# Side-chain replacements in a minibinder against a ClbS/DfsB family protein

The starting design was an 86-residue helical minibinder modelled against a ClbS/DfsB family four-helix bundle protein from a Chloroflexota bacterium.

Target sequence: MGSARGAEIADQIERANLELIQVVRGCSEEQWRTLCNDEGDNRTVAVIAHHVAHGHQQNQDWLDTALGGGEVKITLAEQDLLNAQQADTYHDVAREETIRLLEGNGARFTARVAALSDEELARTAFHTGAGRDFTVDQYAYLDYRHVTGHLATIRQALDLPAS

Starting design: MEEELKREIDELIDYIEENMEDPEKAREAREILREIRRNGEGATMRRLLRKLVEVLDGSDEEVKQRIIGIFPDEDGGILSRLQKQE

Modelled complex:
């Protein structure tokens, strides 16, 4: 069956993901192309929203690795390179494709988390980039931080009120 | 900001106060961490992390590793600079 902790985390992610989807749906084409970051970052709202959709899948891969007893092997430099390649590859990503990915990847991840037992949530795995162990529930919560952090960046770039 | 992250930031502030040798850098790092705790979201988080990395140039390896473990940087390699300083 699941656990109350997993259900809570899943609900938090689901709500944050829906807020991001609503912001994306509300974007004009100009807003969709707005640069989100300053200093050395050329990512648009489109690229960042799409990056969050990929993040759901990456975090699911990390979660599954941790549940299987492995280590999450990715350095900060490797993560930076992947993020830069993603931004370049998907600089023209369509809004509807991004929404579909946010919905699909988000639903899969939250369903996975909601089904985990307390015992599964307590398992640990080392993350080489962070240089520390995380519990499975902490790995799940990283997705929440990822969604809400980027959502805040997008709202700031579009001059929208905070949640 | 979630309570667990706030707690980790508070613990890091205490560690810096007790263990960093350069008192001016320690004070500046703690002030930046308090600002992250209050207002750290989105682009504001990235700006404050960049400032923090600058202050920590040449500092204790343990402080650098703790920061990397608290703030996974998915967005352009701000914290990877701490690893390269090694």
């Amino acid at each position: 069956m699941g656990s109350a902790r997993g259900a809570e985390i899943a609900d938090q992610i689901e709500r944050a993901n829906l807020e991001l989807i609503q912001v994306v749906r509300g974007c004009s084409e100009e807003q969709w192309r707005t640069l989100c970051n300053d200093e050395g970052d050329n990512r648009t709202v489109a690229v960042i929203a799409h990056h969050v959709a990929h993040g759901h899948q990456q975090n699911q891969d990390w979660l599954d690795t941790a549940l299987g007893g492995g280590e999450v092997k990715i350095t900060l430099a490797e993560q930076d390179l992947l993020n830069a390649q993603q931004a370049d590859t998907y600089h023209d990503v369509a809004r509807e494709e991004t929404i579909r990915l946010l919905e699909g990847n988000g639903a899969r991840f939250t369903a996975r988390v909601a089904a985990l037992s307390d015992e599964e949530l307590a398992r640990t795995a080392f993350h080489t980039g962070a240089g520390r162990d995380f519990t499975v529930d902490q790995y799940a919560y990283l997705d929440y931080r990822h969604v809400t952090g980027h959502l805040a960046t997008i709202r700031q770039a579009l001059d929208l009120p905070a949640s | 900001m979630e309570e667990e992250l706030k707690r980790e930031i508070d613990e890091l502030i205490d560690y810096i106060e007790e263990n960093m040798e350069d008192p001016e850098k320690a004070r500046e790092a703690r002030e930046i961490l308090r600002e992250i705790r209050r207002n750290g979201e989105g682009a504001t988080m990235r700006r404050l992390l960049r400032k923090l990395v600058e202050v920590l140039d040449g500092s204790d390896e343990e402080v650098k590793q703790r920061i990397i473990g608290i703030f996974p940087d998915e967005d352009g390699g701000i914290l990877s600079r701490l690893q390269k300083q090694e």

Near the binder's N-terminus, Glu2 and Glu8 formed salt bridges with target Arg145 and Arg132, respectively. Its third helix met target Glu39, Asp41 and Gln156, while its fourth and fifth helices lay across target Leu76, Asp80, Ala130 and His146.

All structures and outcomes described here were predicted by computation, and none was measured. Each round altered the best design so far, termed the template, and was compared with it.

## 1. E8I/D75E/G77N

E8I/D75E/G77N underperformed the starting design in silico by a wide margin and was discarded. In the binder, Glu8 had paired with target Arg132, Asp75 with target Arg43 and His150, and the Gly77 backbone with target Asp80. Isoleucine cannot form a salt bridge, and the other replacements added bulk. The variant could not be docked reliably, however, and no single cause was isolated.

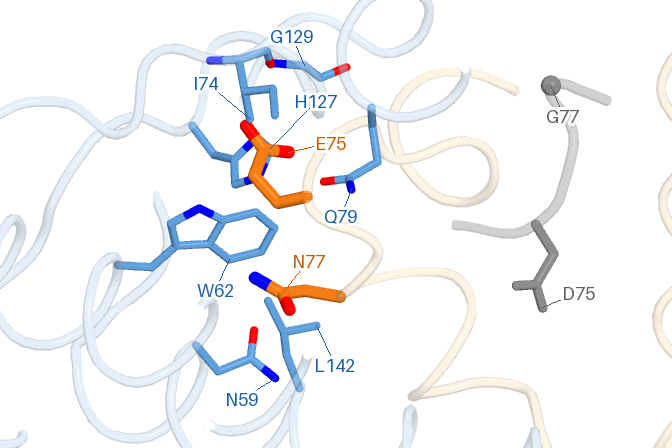
D75E and G77N near target Trp62, Gln79 and His127, with the variant laid onto the template's pose (old side chains gray, new ones orange, target residues blue). These views use one predicted model apiece and draw its polar contacts as dashes; the text follows the consensus of the predictions, so the two can differ.

## 2. E2D

E2D outperformed the starting design in silico and became the template. Binder Glu2 had made a hydrogen bond to target Tyr141 and a salt bridge to Arg145. The shorter aspartate kept the negative charge, but in this model it only rested against Tyr141. The contacts therefore did not explain the gain.

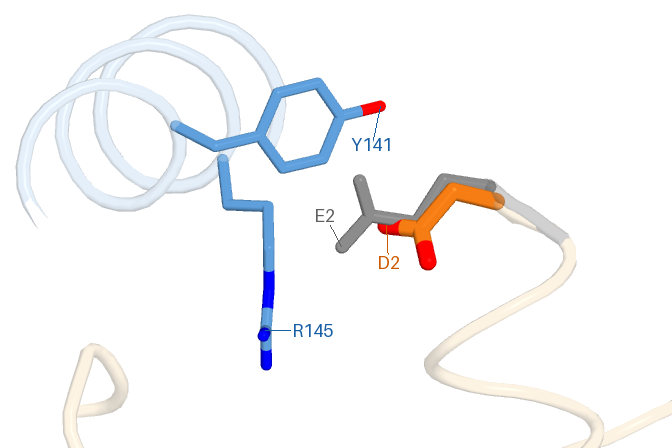
E2D beside target Tyr141 and Arg145.

## 3. D2L/L5I/I70P

D2L/L5I/I70P heavily underperformed in silico and was dropped. Binder Asp2 had lain against target Tyr141 and Leu5 against target Arg145, which also formed a hydrogen bond with the Ile70 backbone. The variant had no dependable placement on the target. Proline may have distorted the fourth helix, although the other replacements could also have contributed.

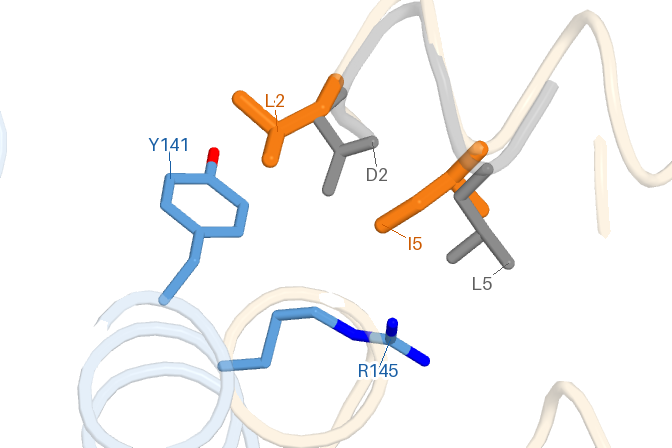
D2L and L5I near target Tyr141 and Arg145, with the variant superimposed on the template's pose.

## 4. G76P

With G76P, the binder underperformed in silico, and glycine was retained. Gly76, in the binder's fifth helix, had only grazed target Asp80, and proline made similarly faint contact with target Asp41, Arg43 and Asp80. Binder Asp75 now approached the like-charged target Asp41, and Asp2 lost its packing against target Tyr141. The rigid ring may have imposed an unfavorable arrangement on this template without burying much surface.

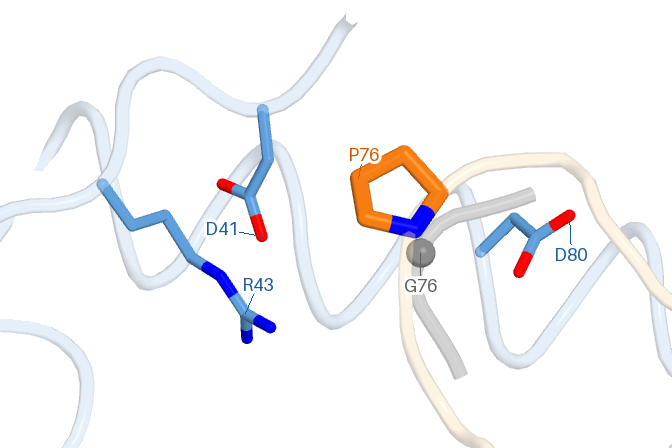
G76P among target Asp41, Arg43 and Asp80.

## 5. A43I/P72F/D75S

The A43I/P72F/D75S variant outperformed the template in silico and replaced it. At position 72 in the binder's fourth helix, proline had merely brushed target Leu142, whereas phenylalanine nestled among target Trp62, His127, Ala130, Phe134 and Leu142. Such a largely aromatic and hydrophobic pocket suits a large nonpolar ring. Binder Ile43 kept the backbone hydrogen bond to target Gln156 and added packing against it, Asp38 and Thr153.

Binder Ser75 gave up the aspartate's bonds to target Arg43, His51 and Asn83, and the Ile70 backbone released target Arg145. The new packing presumably outweighed these losses, but the credit could not be divided among the replacements.

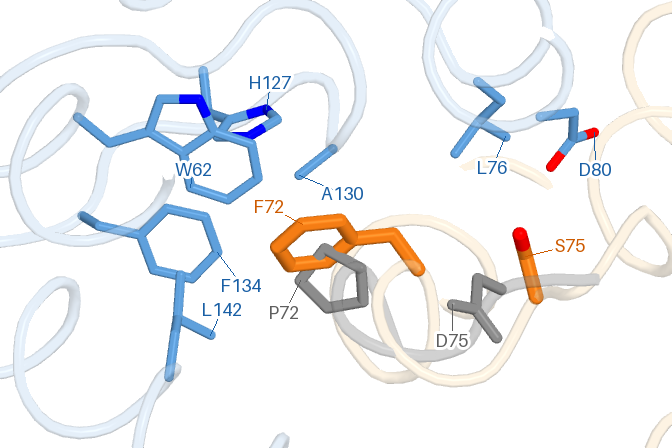
P72F and D75S with target Trp62, Asp80, His127, Phe134 and Leu142.

## 6. I70Q/D73S/S75T

I70Q/D73S/S75T underperformed sharply in silico and was set aside. The original binder residues had touched the target only lightly: Ile70 at Arg145, Asp73 at Leu142, Arg145 and His146, and Ser75 at Asp80. No convincing complex emerged for the variant. These weak contacts did not account for so large a loss, which might instead reflect a disturbance of the binder's own fold around Phe72.

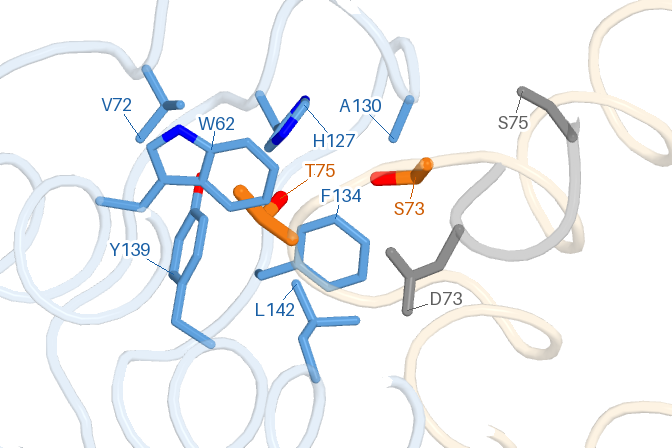
D73S and S75T near target Trp62, Phe134 and Leu142, with the variant laid onto the template's pose.

## 7. G76P

Applied to the current template, G76P outperformed it in silico and was carried forward. Where glycine had skimmed target Asp80, the proline ring now pressed against target Leu76, Gln79 and Asp80, although binder Ser80 lost its hydrogen bond to that aspartate.

The same replacement had underperformed in round 4, before A43I/P72F/D75S. Those changes plausibly positioned the ring where it could pack, and serine at position 75 could not repeat the earlier charge repulsion.

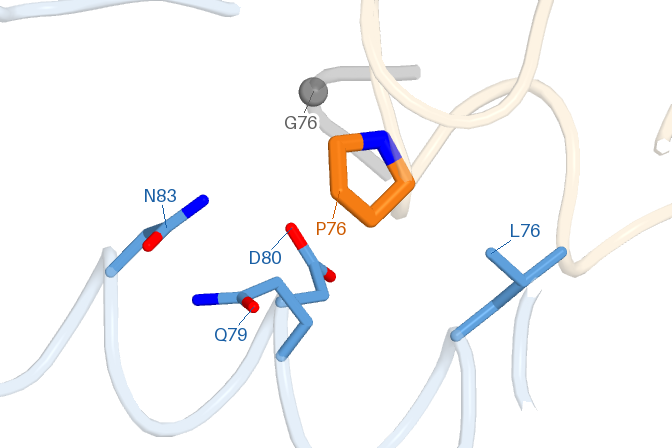
G76P beside target Leu76, Gln79, Asp80 and Asn83, with the old binder laid onto the new pose.

## 8. I43A/D73E/Q83K

I43A/D73E/Q83K underperformed in silico and was not kept. Binder Ala43 preserved the backbone hydrogen bond and the contact with target Asp38, but no longer packed against Thr153 and Gln156. Binder Gln83 had covered target Leu76, whereas lysine only skirted target Thr128 and Gly129. Binder Glu73 gained packing against target Leu142, apparently too little to compensate.

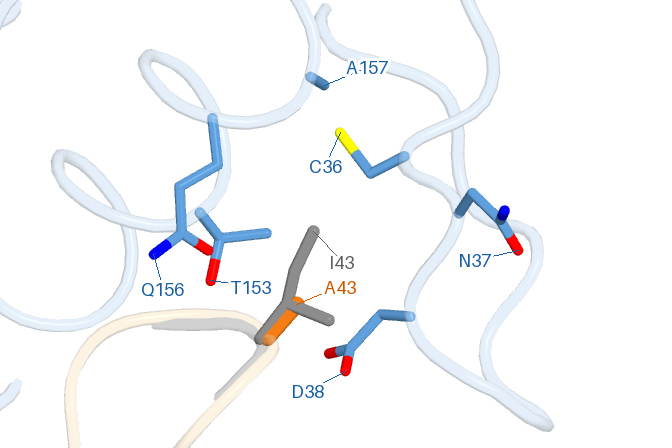
I43A near target Asp38, Thr153 and Gln156.

## 9. R50K/I68M/F72L

A large decline followed R50K/I68M/F72L, which underperformed in silico and was rejected. Binder Leu72 stayed in the pocket but no longer reached target Trp62, and Met68 kept target Leu76 while losing Ala130. Binder Arg50 had paired with target Asp38 and bonded to the Glu39 backbone; lysine made just a salt bridge with Glu39. Each replacement preserved general chemical character, suggesting that shape and hydrogen-bonding geometry mattered at one or more of these sites.

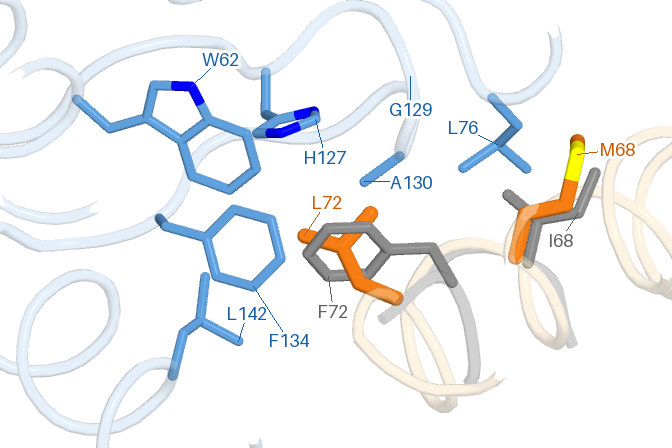
F72L and I68M with target Trp62, Leu76, Ala130, Phe134 and Leu142.

## 10. Q65N

Q65N performed about as well as the template in silico and was not adopted. Binder Gln65 had formed a hydrogen bond to the backbone of target Ala130, while the shorter asparagine made no persistent contact. That bond evidently contributed little to predicted binding.

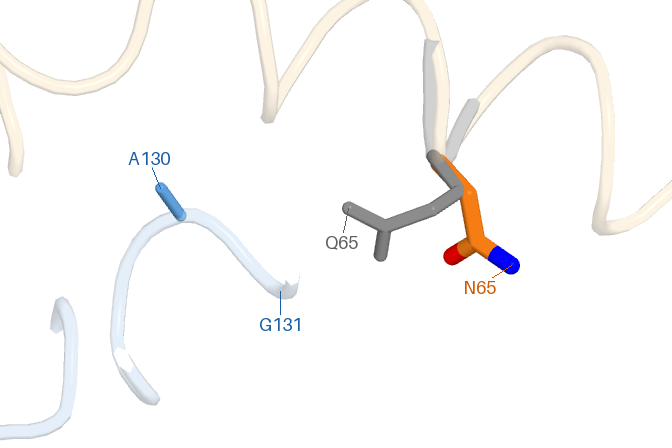
Q65N near target Ala130 and Gly131.

## 11. E41S

E41S left performance in silico essentially unchanged, so the template stood. Glu41, in a binder loop, had leaned against target Ala152 and bonded through its backbone to target Gln156. Serine kept the backbone bond and exchanged the packing for a further hydrogen bond to Gln156, seemingly an even trade.

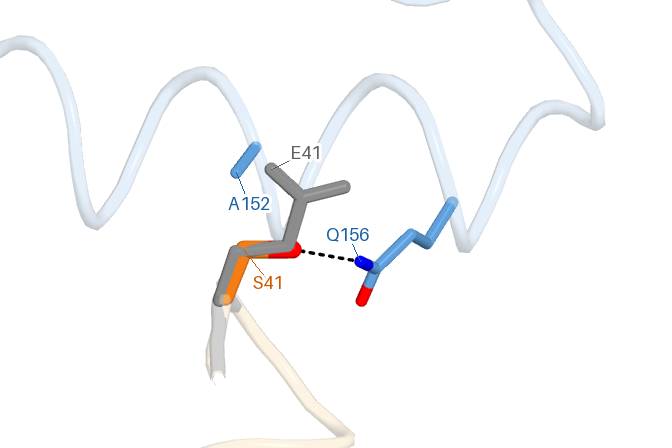
E41S beside target Ala152 and Gln156.

## 12. L5A/F72V/L79V

L5A/F72V/L79V greatly underperformed in silico and was discarded. Binder positions 5 and 79 remained in marginal contact with target Arg145 and Leu76, respectively. In the pocket, however, Val72 reached only target Leu142. Binder Glu8, Gln65 and Ile68 also lost interactions, and new packing by Asp73 and Glu74 did not make up the difference. As in round 9, an underfilled pocket was a likely cause, though the replacement at position 72 was not isolated.

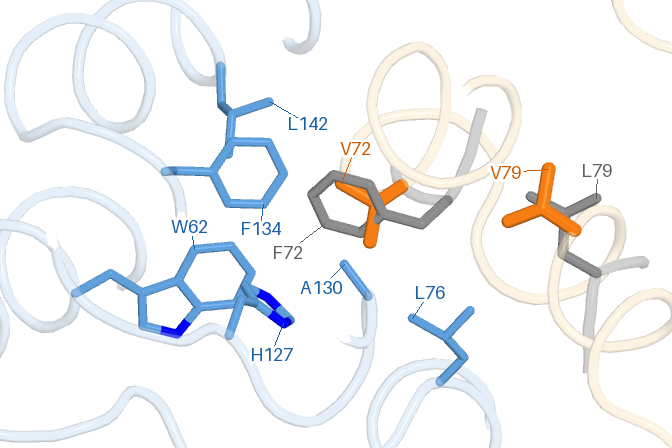
F72V and L79V with target Trp62, Leu76, His127, Phe134 and Leu142.

## 13. E8R/I43V/R46E

The template was retained after E8R/I43V/R46E underperformed it in silico. Binder Glu8 had paired with target Arg132 and Arg145, and binder Arg46 with target Asp38. The reversals put Arg8 near Arg132 and Glu46 near Asp38, turning attraction into probable repulsion, although Glu46 did bond to the backbone of target Glu39. Binder Val43 also lost the isoleucine's packing, so charge may not have been the whole explanation.

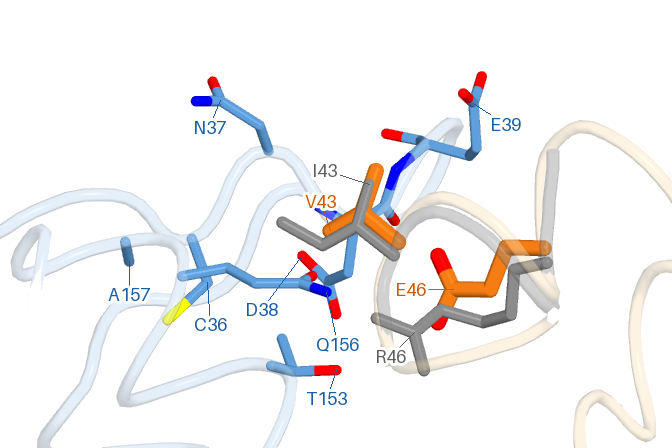
I43V and R46E near target Asp38, Glu39, Thr153 and Gln156.

## 14. I68L

I68L underperformed in silico, and isoleucine stayed. Binder Ile68 had fitted against target Leu76 and Ala130, but leucine made only glancing contact with either. Because the two side chains are isomers, this single replacement pointed to branching geometry, rather than size or hydrophobicity, as the reason.

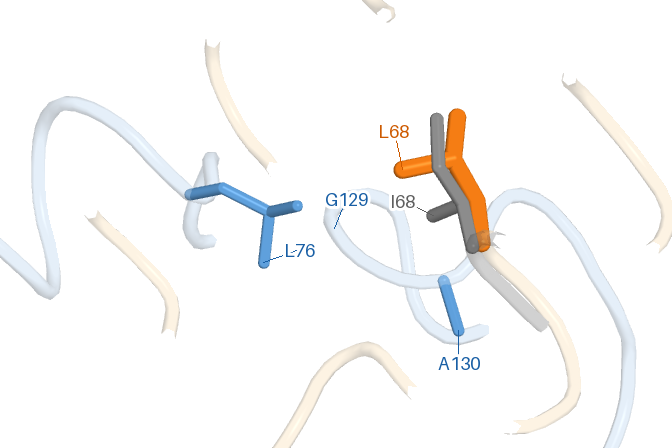
I68L with target Leu76, Gly129 and Ala130.

## 15. D2Q

The D2Q variant roughly matched the template in silico and did not replace it. Binder Gln2 still lay against target Tyr141, but lost the salt bridge to target Arg145 that Asp2 made in this template. The arginine also parted from binder Glu8 and instead engaged Asp73 and the Ile70 backbone. This exchange of partners may explain why the charge at position 2 was dispensable.

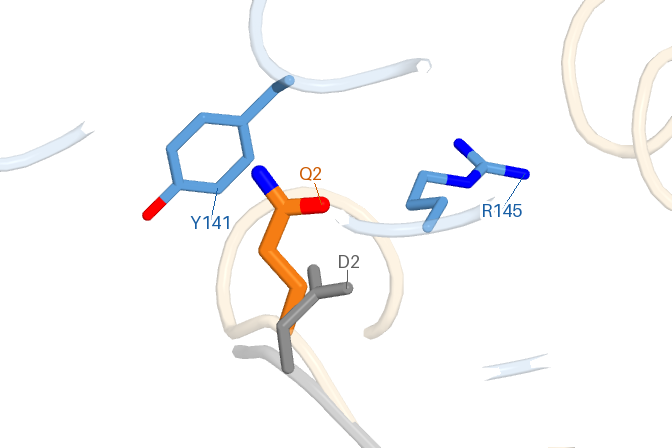
D2Q beside target Tyr141 and Arg145.

## 16. L5N/Q65N/P76H

L5N/Q65N/P76H underperformed in silico and was not carried forward. Binder Asn5 gained a hydrogen bond to target Arg145, which again traded Asp2 and Glu8 for Asp73 and Ile70. Asn65 lost the bond to target Ala130, a change tolerated alone in round 10. Binder His76 surrendered proline's packing for slight contact with target Arg43, Asp80 and His150, making it a plausible but unproven cause.

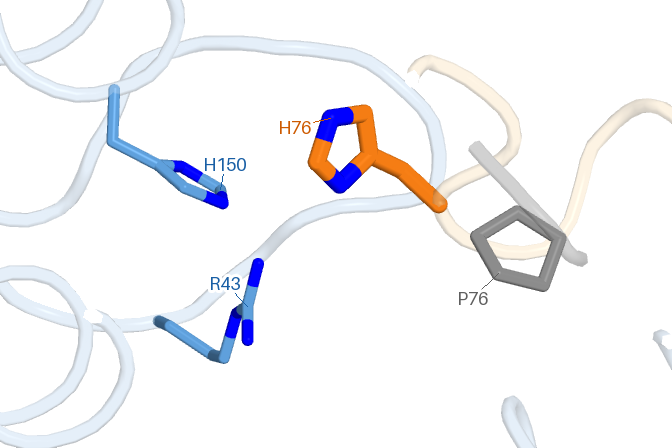
P76H near target Arg43 and His150, with the old binder laid onto the new pose.

## The final design and what the target favors

The best design overall came from round 7 and carried E2D/A43I/P72F/D75S/G76P. It outperformed the starting design in silico by a large margin, and its interface was predicted with confidence.

Final design: MDEELKREIDELIDYIEENMEDPEKAREAREILREIRRNGEGITMRRLLRKLVEVLDGSDEEVKQRIIGIFFDESPGILSRLQKQE

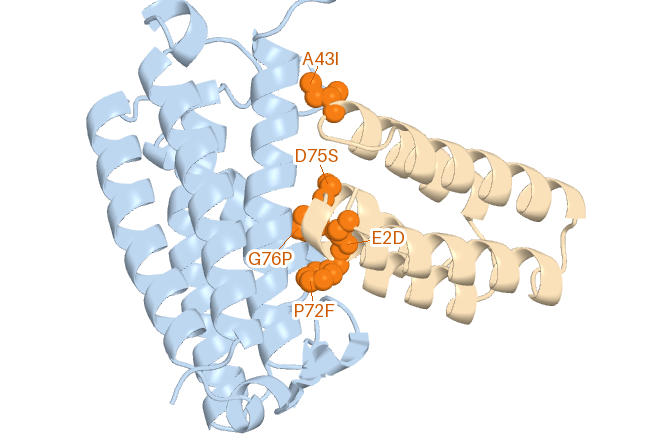
The final complex, with the target pale blue, the binder pale orange and side chains that differ from the start shown as orange spheres.

The predictions favor close-fitting nonpolar side chains: a large aromatic at binder position 72 for the pocket lined by target Trp62, His127, Phe134 and Leu142, isoleucine at 68 against target Leu76 and Ala130, and isoleucine at 43 against target Thr153 and Gln156. Proline at binder position 76 is favored where it can pack against target Leu76, Gln79 and Asp80. Of these preferences, only those at 68 and 76 were tested singly.

Around this packing, the models favor complementary charge, with binder Glu8 facing target Arg132 and Arg145, and binder Arg46 and Arg50 facing the acidic loop at target Asp38 and Glu39. Binder positions 2, 41 and 65 appear to tolerate some polar alternatives. The predictions argue against shrinking the side chains at 43 or 72, reshaping Ile68, or placing like charges against the target's charged patches.